Nanobody variants against the antirestriction protein ArdA

On ArdA, an antirestriction protein from Bacillales, this nanobody covers a surface of strands, loops and a short stretch of helix, where aromatic and aliphatic side chains lie among charged ones.

Target sequence: MEVRIYVANLAKYNEGKLVGKWLTLPLRSEELEERLKQILGEDEEYAIHDYEAPFSINEYDDVFAINEAAAVLARYDSRVVIALCECVDNVEEVVRLLESGDYSVYFDVDNLCDVAAEMIDEGCFGSVPSSLVYYIDYESIARDLKMDGWHMNYELRVAVRRHS

Starting nanobody: QLQLVESGGGLVQAGGSLRLSCTASGRTFAMGWFRQGPGKEREFVARIIWRAGSTYYADSVKGRFTISRDNAKNTLYLQMNSLKSEDTAVYYCAAILPPRDGDNNDYDSWGKGTRVTVSS

Folding the sequences together gives this model.
């Protein structure tokens, strides 16, 4: 999982020049400082004019704060990171959830019916007699799971639910 | 490859207006308009940074031309007002593709152009 930002030299931009670079985060703090100095030269102000990330980045965000978040996100499974970012519109909260483990995840599922089936197999709804397995209404369970906050990423085949 | 398709060119009297459009087949970092008049070199007209929406104009068109985009349609526009005979040119849409590591902001993709003729 990579976070990429285009950092523009604002003084040069205001003169009509596209002076800036794409940076791949995370970087060590010292390297980020060096890259910013190379972009800014003697100028002082930058802006983030474009990005590729699973979370929203604002034009005037602090690149060091983004770098710190990127460093944390890089330690976790990218499928989990992307899915949590899709349902939690705050990268700081995503970081908190990841570090605390306050979420549930199912991998290799194609829909919430698959999640329901796995939850039944794990005993999340108590014991289900084998004679009754064919009568389970998986679609009704899946609908309840969605209402309870389960989020499905169909491309990555992952489902997540934040706790809280 | 990114495809750029311009439209909206034509014949207009001096003082008139035209709106050019350019539809891109994919995501871009920046898009711009260039023009080449008879016997002249291609010159920059206007640029927009796609995500930020920041614009920049050549001095010759400031106050008369407006660059804009429609993110949902992936389409760039150039509204040209108060047209002069000097604006007669073939107008080209151009784009810079993301993600580009490093440095150079060369336009990677070009449209075929749309002709604008301003009659006096």
């Amino acid at each position: 999982m990579e976070v990429r930002i285009y950092v523009a030299n604002l003084a040069k931009y205001n003169e009509g020049k596209l002076v800036g670079k794409w940076l791949t985060l995370p970087l060590r703090s010292e390297e980020l400082e060096e890259r910013l100095k190379q972009i800014l030269g003697e100028d002082e102000e930058y802006a983030i004019h474009d990005y590729e990330a699973p979370f929203s980045i604002n034009e005037y965000d602090d690149v060091f704060a983004i770098n710190e978040a990127a460093a944390v996100l890089a330690r976790y499974d990218s499928r989990v990171v992307i899915a949590l970012c899709e349902c939690v519109d705050n990268v700081e909260e995503v970081v908190r959830l990841l570090e605390s483990g306050d979420y549930s995840v199912y991998f290799d599922v194609d829909n919430l019916c698959d999640v329901a089936a796995e939850m039944i197999d794990e005993g999340c709804f108590g014991s289900v007699p084998s004679s009754l397995v064919y009568y389970i209404d998986y679609e009704s369970i899946a609908r309840d799971l969605k209402m309870d906050g389960w989020h499905m990423n169909y491309e990555l085949r992952v489902a997540v639910r934040r706790h809280s | 490859q990114l495809q750029l398709v311009e439209s909206g060119g034509g014949l207009v009297q001096a003082g008139g207006s035209l709106r050019l459009s350019c539809t891109a087949s994919g995501r871009t970092f920046a898009m711009g308009w260039f023009r080449q008049g008879p016997g002249k070199e291609r010159e920059f007209v206007a640029r927009i940074i796609w995500r930020a929406g920041s614009t920049y104009y050549a001095d010759s068109v400031k106050g008369r031309f407006t660059i804009s985009r429609d993110n949902a349609k992936n389409t760039l526009y150039l509204q040209m007002n108060s047209l002069k005979s000097e604006d007669t040119a073939v107008y080209y849409c151009a784009a810079i593709l993301p993600p580009r590591d490093g440095d150079n902001n060369d336009y990677d993709s070009w449209g075929k152009g749309t002709r604008v003729t301003v009659s006096s």

Numbering is sequential along each chain and follows no antibody scheme. All structures and changes in binding are predictions, not measurements. Each design is compared with the working design, the best so far.

1. Q: What does T55->P + N105->W do? A: Predicted binding stays about level, so neither swap is kept. Proline gives up a backbone hydrogen bond to target Y13, while tryptophan trades a hydrogen bond to target L18 for packing on Y6. New bonds to target E59 and R4 may offset the losses.

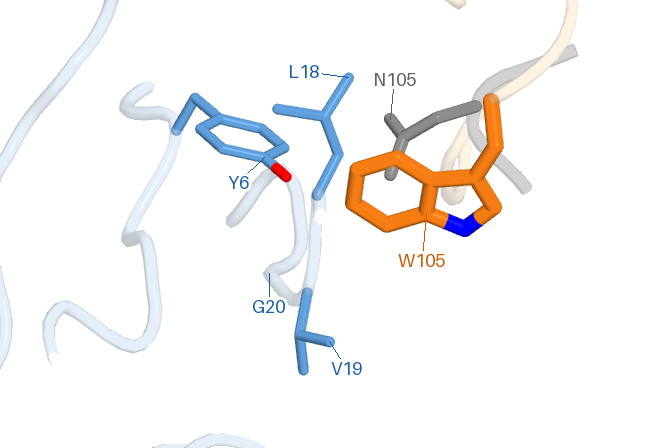
N105->W, old side chain gray and new orange, with target Y6, L18, V19 and G20 in blue. Each close-up shows one of several predicted models, with close polar atoms joined by dashes; the text goes by what most predictions agree on, which may be fewer bonds.

2. Q: How does R47->T fare? A: It comes out far behind in the prediction and is dropped. Binder R47 lies against target L18 and hydrogen-bonds to the backbone of G16. Threonine is probably too short to reach that loop, though the variant cannot be placed reliably.

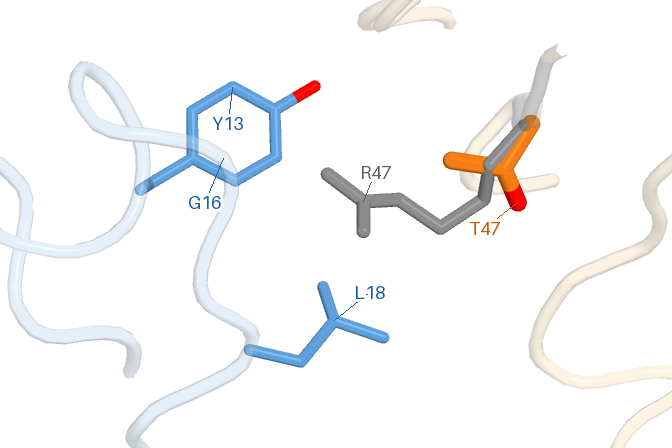
R47->T, laid onto the earlier pose, with target Y13, G16 and L18.

3. Q: What about R27->H + G102->Y? A: The predicted effect is neutral, and the start stays. Binder R27 forms salt bridges with target D50 and E52, whereas histidine only grazes D50. A new backbone hydrogen bond between binder Y102 and target G20 may compensate.

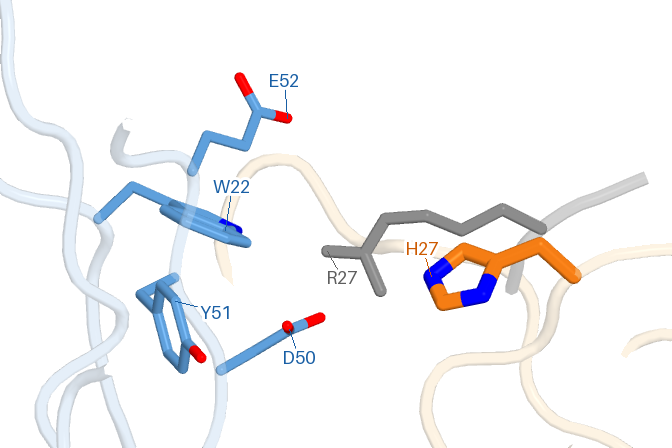
R27->H with target W22, D50, Y51 and E52.

4. Q: What follows from R51->Y + S54->Y? A: The pair is predicted to weaken binding and is set aside. Binder R51 forms a salt bridge with target D50, and binder S54 nestles against target Y13. Lost charge or added bulk could be responsible, but the new pose is uncertain.

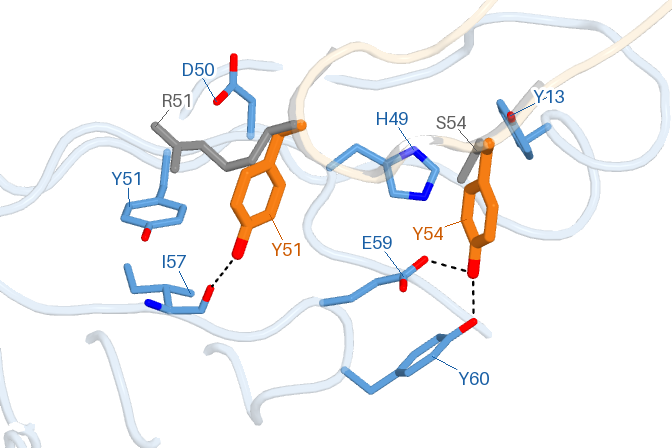
R51->Y + S54->Y with target residues including Y13, D50, Y51 and E59.

5. Q: How does N105->Q compare? A: It comes out about even in the prediction and is not adopted. The longer amide still rests on target L18 but hydrogen-bonds to target Y6 instead of the L18 backbone, plausibly a fair exchange.

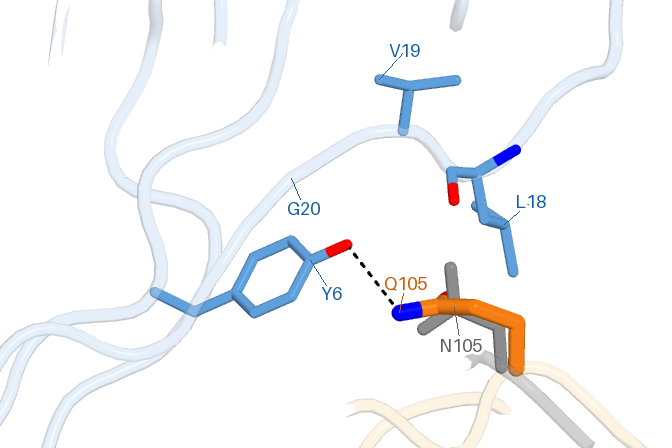
N105->Q with target Y6, L18, V19 and G20.

6. Q: What does A52->L do? A: It is predicted to stabilize the complex and enters the working design. Alanine touches target H49, and leucine reaches E59 as well. Its larger nonpolar surface probably fills this space better, although binder S54 stops packing against target Y13.

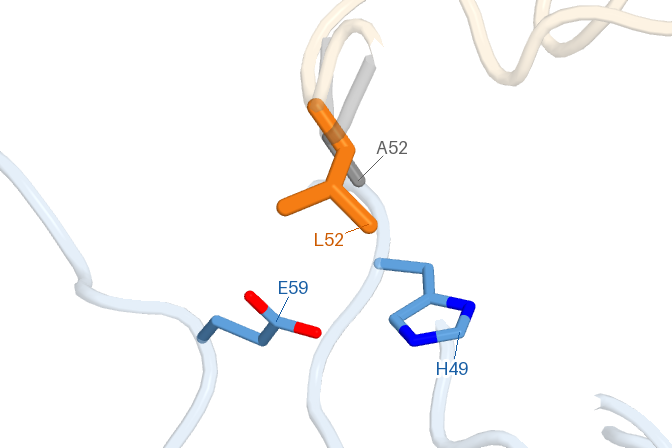
A52->L with target H49 and E59.

7. Q: What about N105->F? A: The predicted effect is strongly negative, so asparagine stays. In the working design, binder N105 now hydrogen-bonds to target Y6 and the backbone of L18 and G20. Phenylalanine keeps the packing but loses those bonds, which may matter in this pose. The salt bridge from binder R51 to target D50 also disappears.

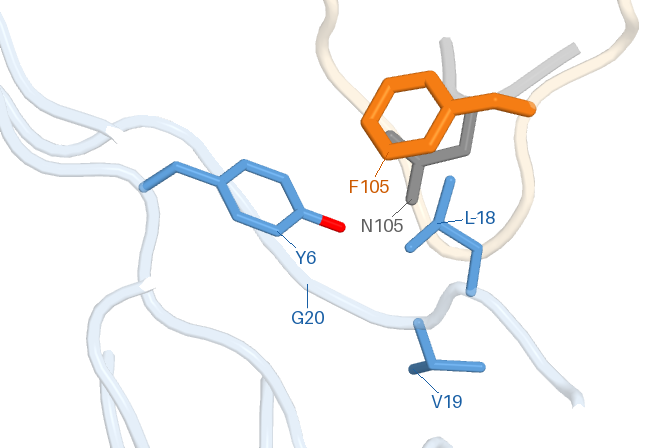
N105->F with target Y6, L18, V19 and G20.

8. Q: How does N105->Q + D106->P fare? A: It is predicted to destabilize the complex greatly and is discarded. Glutamine now only brushes target L18, and binder Y56 loses its hydrogen bond to target E15. Binder position 106 has no lasting contact either way, but proline may distort the loop.

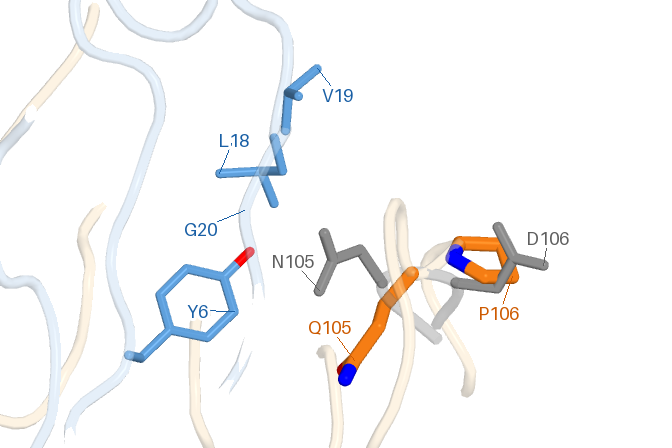
N105->Q + D106->P with target Y6, L18, V19 and G20.

9. Q: What follows from F29->M? A: It comes out behind in the prediction, so phenylalanine remains. The ring sits against target Y6, H49 and D50, while methionine exchanges H49 for W22. A flat, rigid side chain may suit this aromatic patch better than a flexible one.

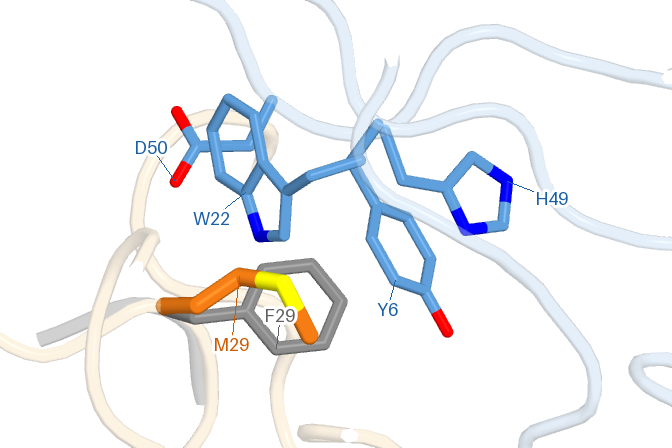
F29->M with target Y6, W22, H49 and D50.

10. Q: How does P99->A compare? A: It is predicted to strengthen binding and joins L52 in the working design. Alanine retains the contact with target W22 and adds a backbone hydrogen bond to target R4. Removing the proline ring may let the loop settle more comfortably.

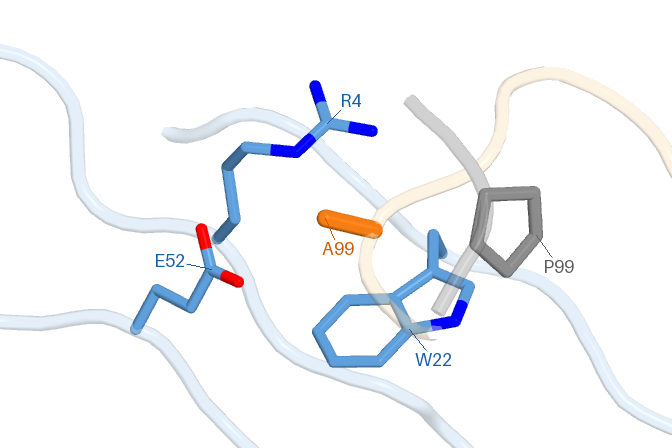
P99->A with target R4, W22 and E52.

11. Q: What does I49->F + A99->P do? A: It falls far behind in the prediction and is rejected. Phenylalanine extends the contact from target Y13 to L18 and H49, but binder R47 loses its bond to target G16, and binder R27 its salt bridge to target D50. The ring may crowd the interface, though undoing the previous swap, with its bond to target R4, probably contributes.

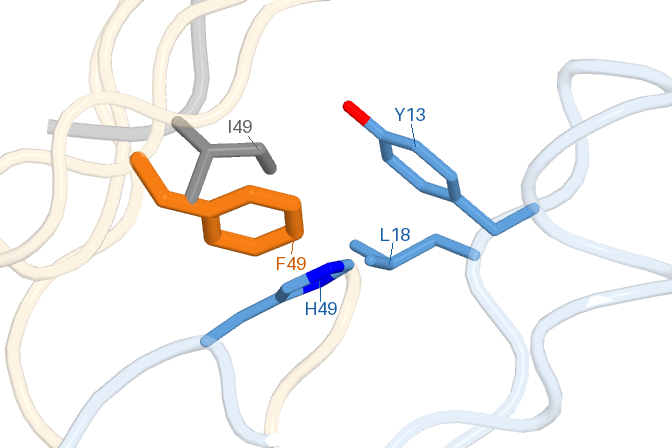
I49->F with target Y13, L18 and H49.

12. Q: What about R27->Y + T28->V? A: The pair is predicted to weaken binding sharply and is dropped. Neither new residue holds a contact, and the salt bridges to target D50 and E52 vanish. Binder T28 hardly met the target, so losing the arginine without compensation is the likelier cause.

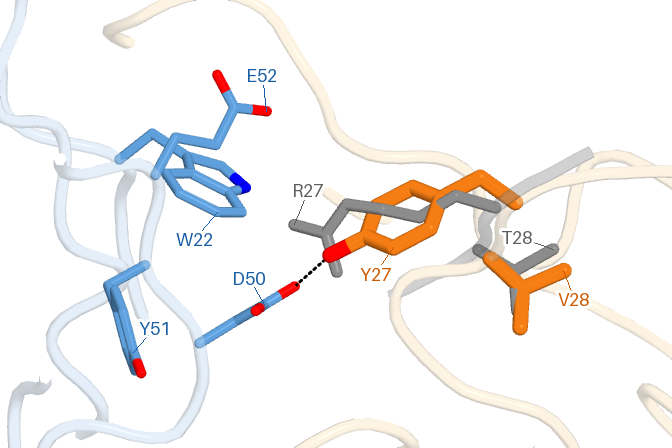
R27->Y + T28->V with target W22, D50, Y51 and E52.

13. Q: How does A99->P + N105->E fare? A: The predicted effect is negative, and the working design stands. Glutamate leans on target L18 without asparagine's hydrogen bonds to Y6, L18 and G20. Either swap could be responsible. Proline keeps the bond to target R4 here, so that bond alone does not explain alanine's earlier advantage.

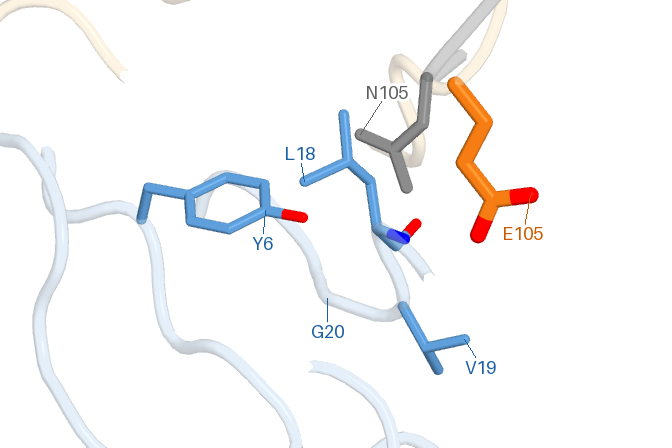
N105->E with target Y6, L18, V19 and G20.

14. Q: What follows from F29->K + I49->L? A: It is predicted to destabilize the complex severely and is not kept. Binder F29 lies among target Y6, W22, H49 and D50, and binder I49 against target Y13. Lysine may suit the aromatic patch poorly, but no dependable pose emerges, and the swaps cannot be judged separately.

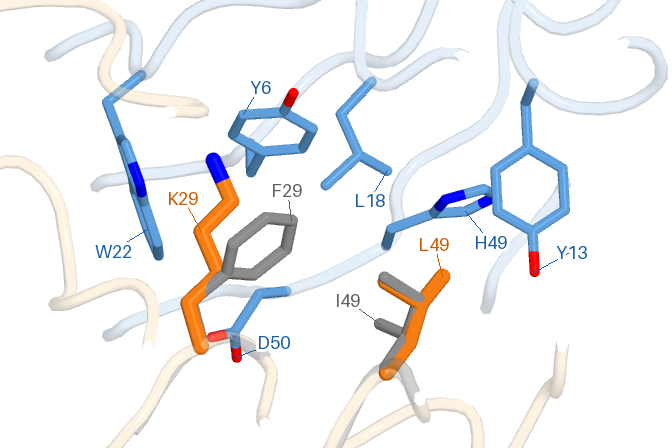
F29->K + I49->L, laid onto the earlier pose, with target residues including Y6, Y13, W22 and H49.

15. Q: What does P98->E + N105->V do? A: It comes out ahead in the prediction, and both swaps are kept. Binder P98 touched target W22, and binder N105 bonded to target Y6, L18 and G20, yet neither replacement makes a lasting contact, so local chemistry does not explain the result. The pose shifts, bringing binder I49 onto target H49, binder L52 onto target N58, and binder S54 into a backbone bond with target Y13. These gains may outweigh the losses, which include bonds to target E15 and R4.

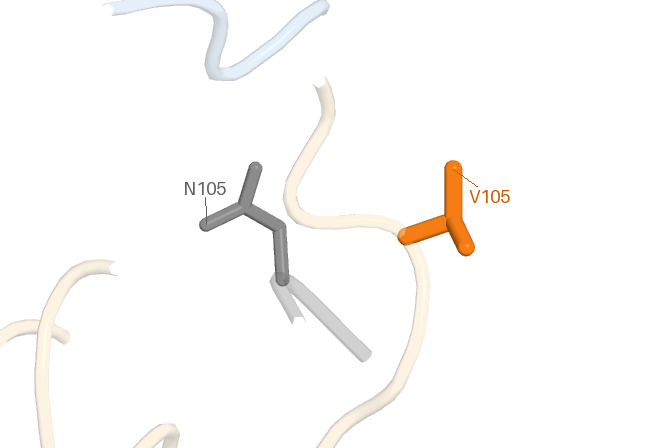
N105->V, with the old binder laid onto the new pose and no target residue close enough to draw.

The best design overall carries A52->L + P98->E + P99->A + N105->V. It comes out far ahead of the start in the prediction, with a confidently modelled interface.

Final nanobody: QLQLVESGGGLVQAGGSLRLSCTASGRTFAMGWFRQGPGKEREFVARIIWRLGSTYYADSVKGRFTISRDNAKNTLYLQMNSLKSEDTAVYYCAAILEARDGDNVDYDSWGKGTRVTVSS

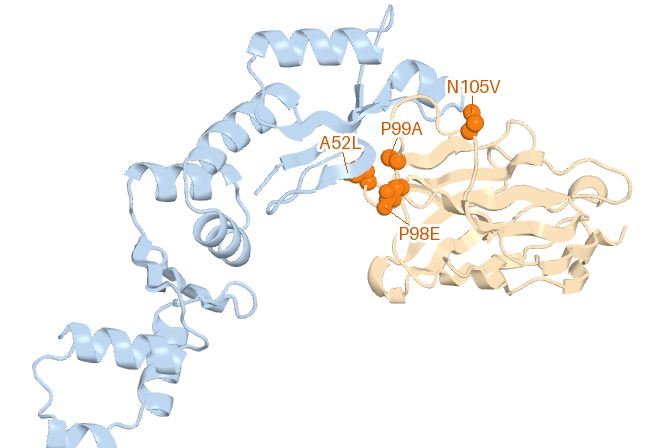
The final complex, target pale blue and binder pale orange, with side chains that differ from the start as orange spheres.

For this target, the predictions favor arginines at binder positions 27 and 51 beside the acidic target D50, and another at 47 reaching target G16 and L18. They favor an aromatic ring at binder 29 against target Y6 and H49, isoleucine at 49 against target Y13, and leucine at 52 spanning target H49 and E59. Binder S54, T55 and Y56 cover the helical stretch.

In the binder's long loop, alanine is preferred to proline at 99, and residues 99 to 104 finally follow target Y6 and L18 to W22, largely through backbone hydrogen bonds. The best choice at binder 105 seems to depend on the pose, and valine is supported only together with E98.

The predictions argue against shortening binder R47, replacing F29 with a flexible chain, or putting phenylalanine at 105. With less certainty, because the swaps came in pairs, they also disfavor tyrosine at 27, 51 or 54, phenylalanine at 49 and proline at 106.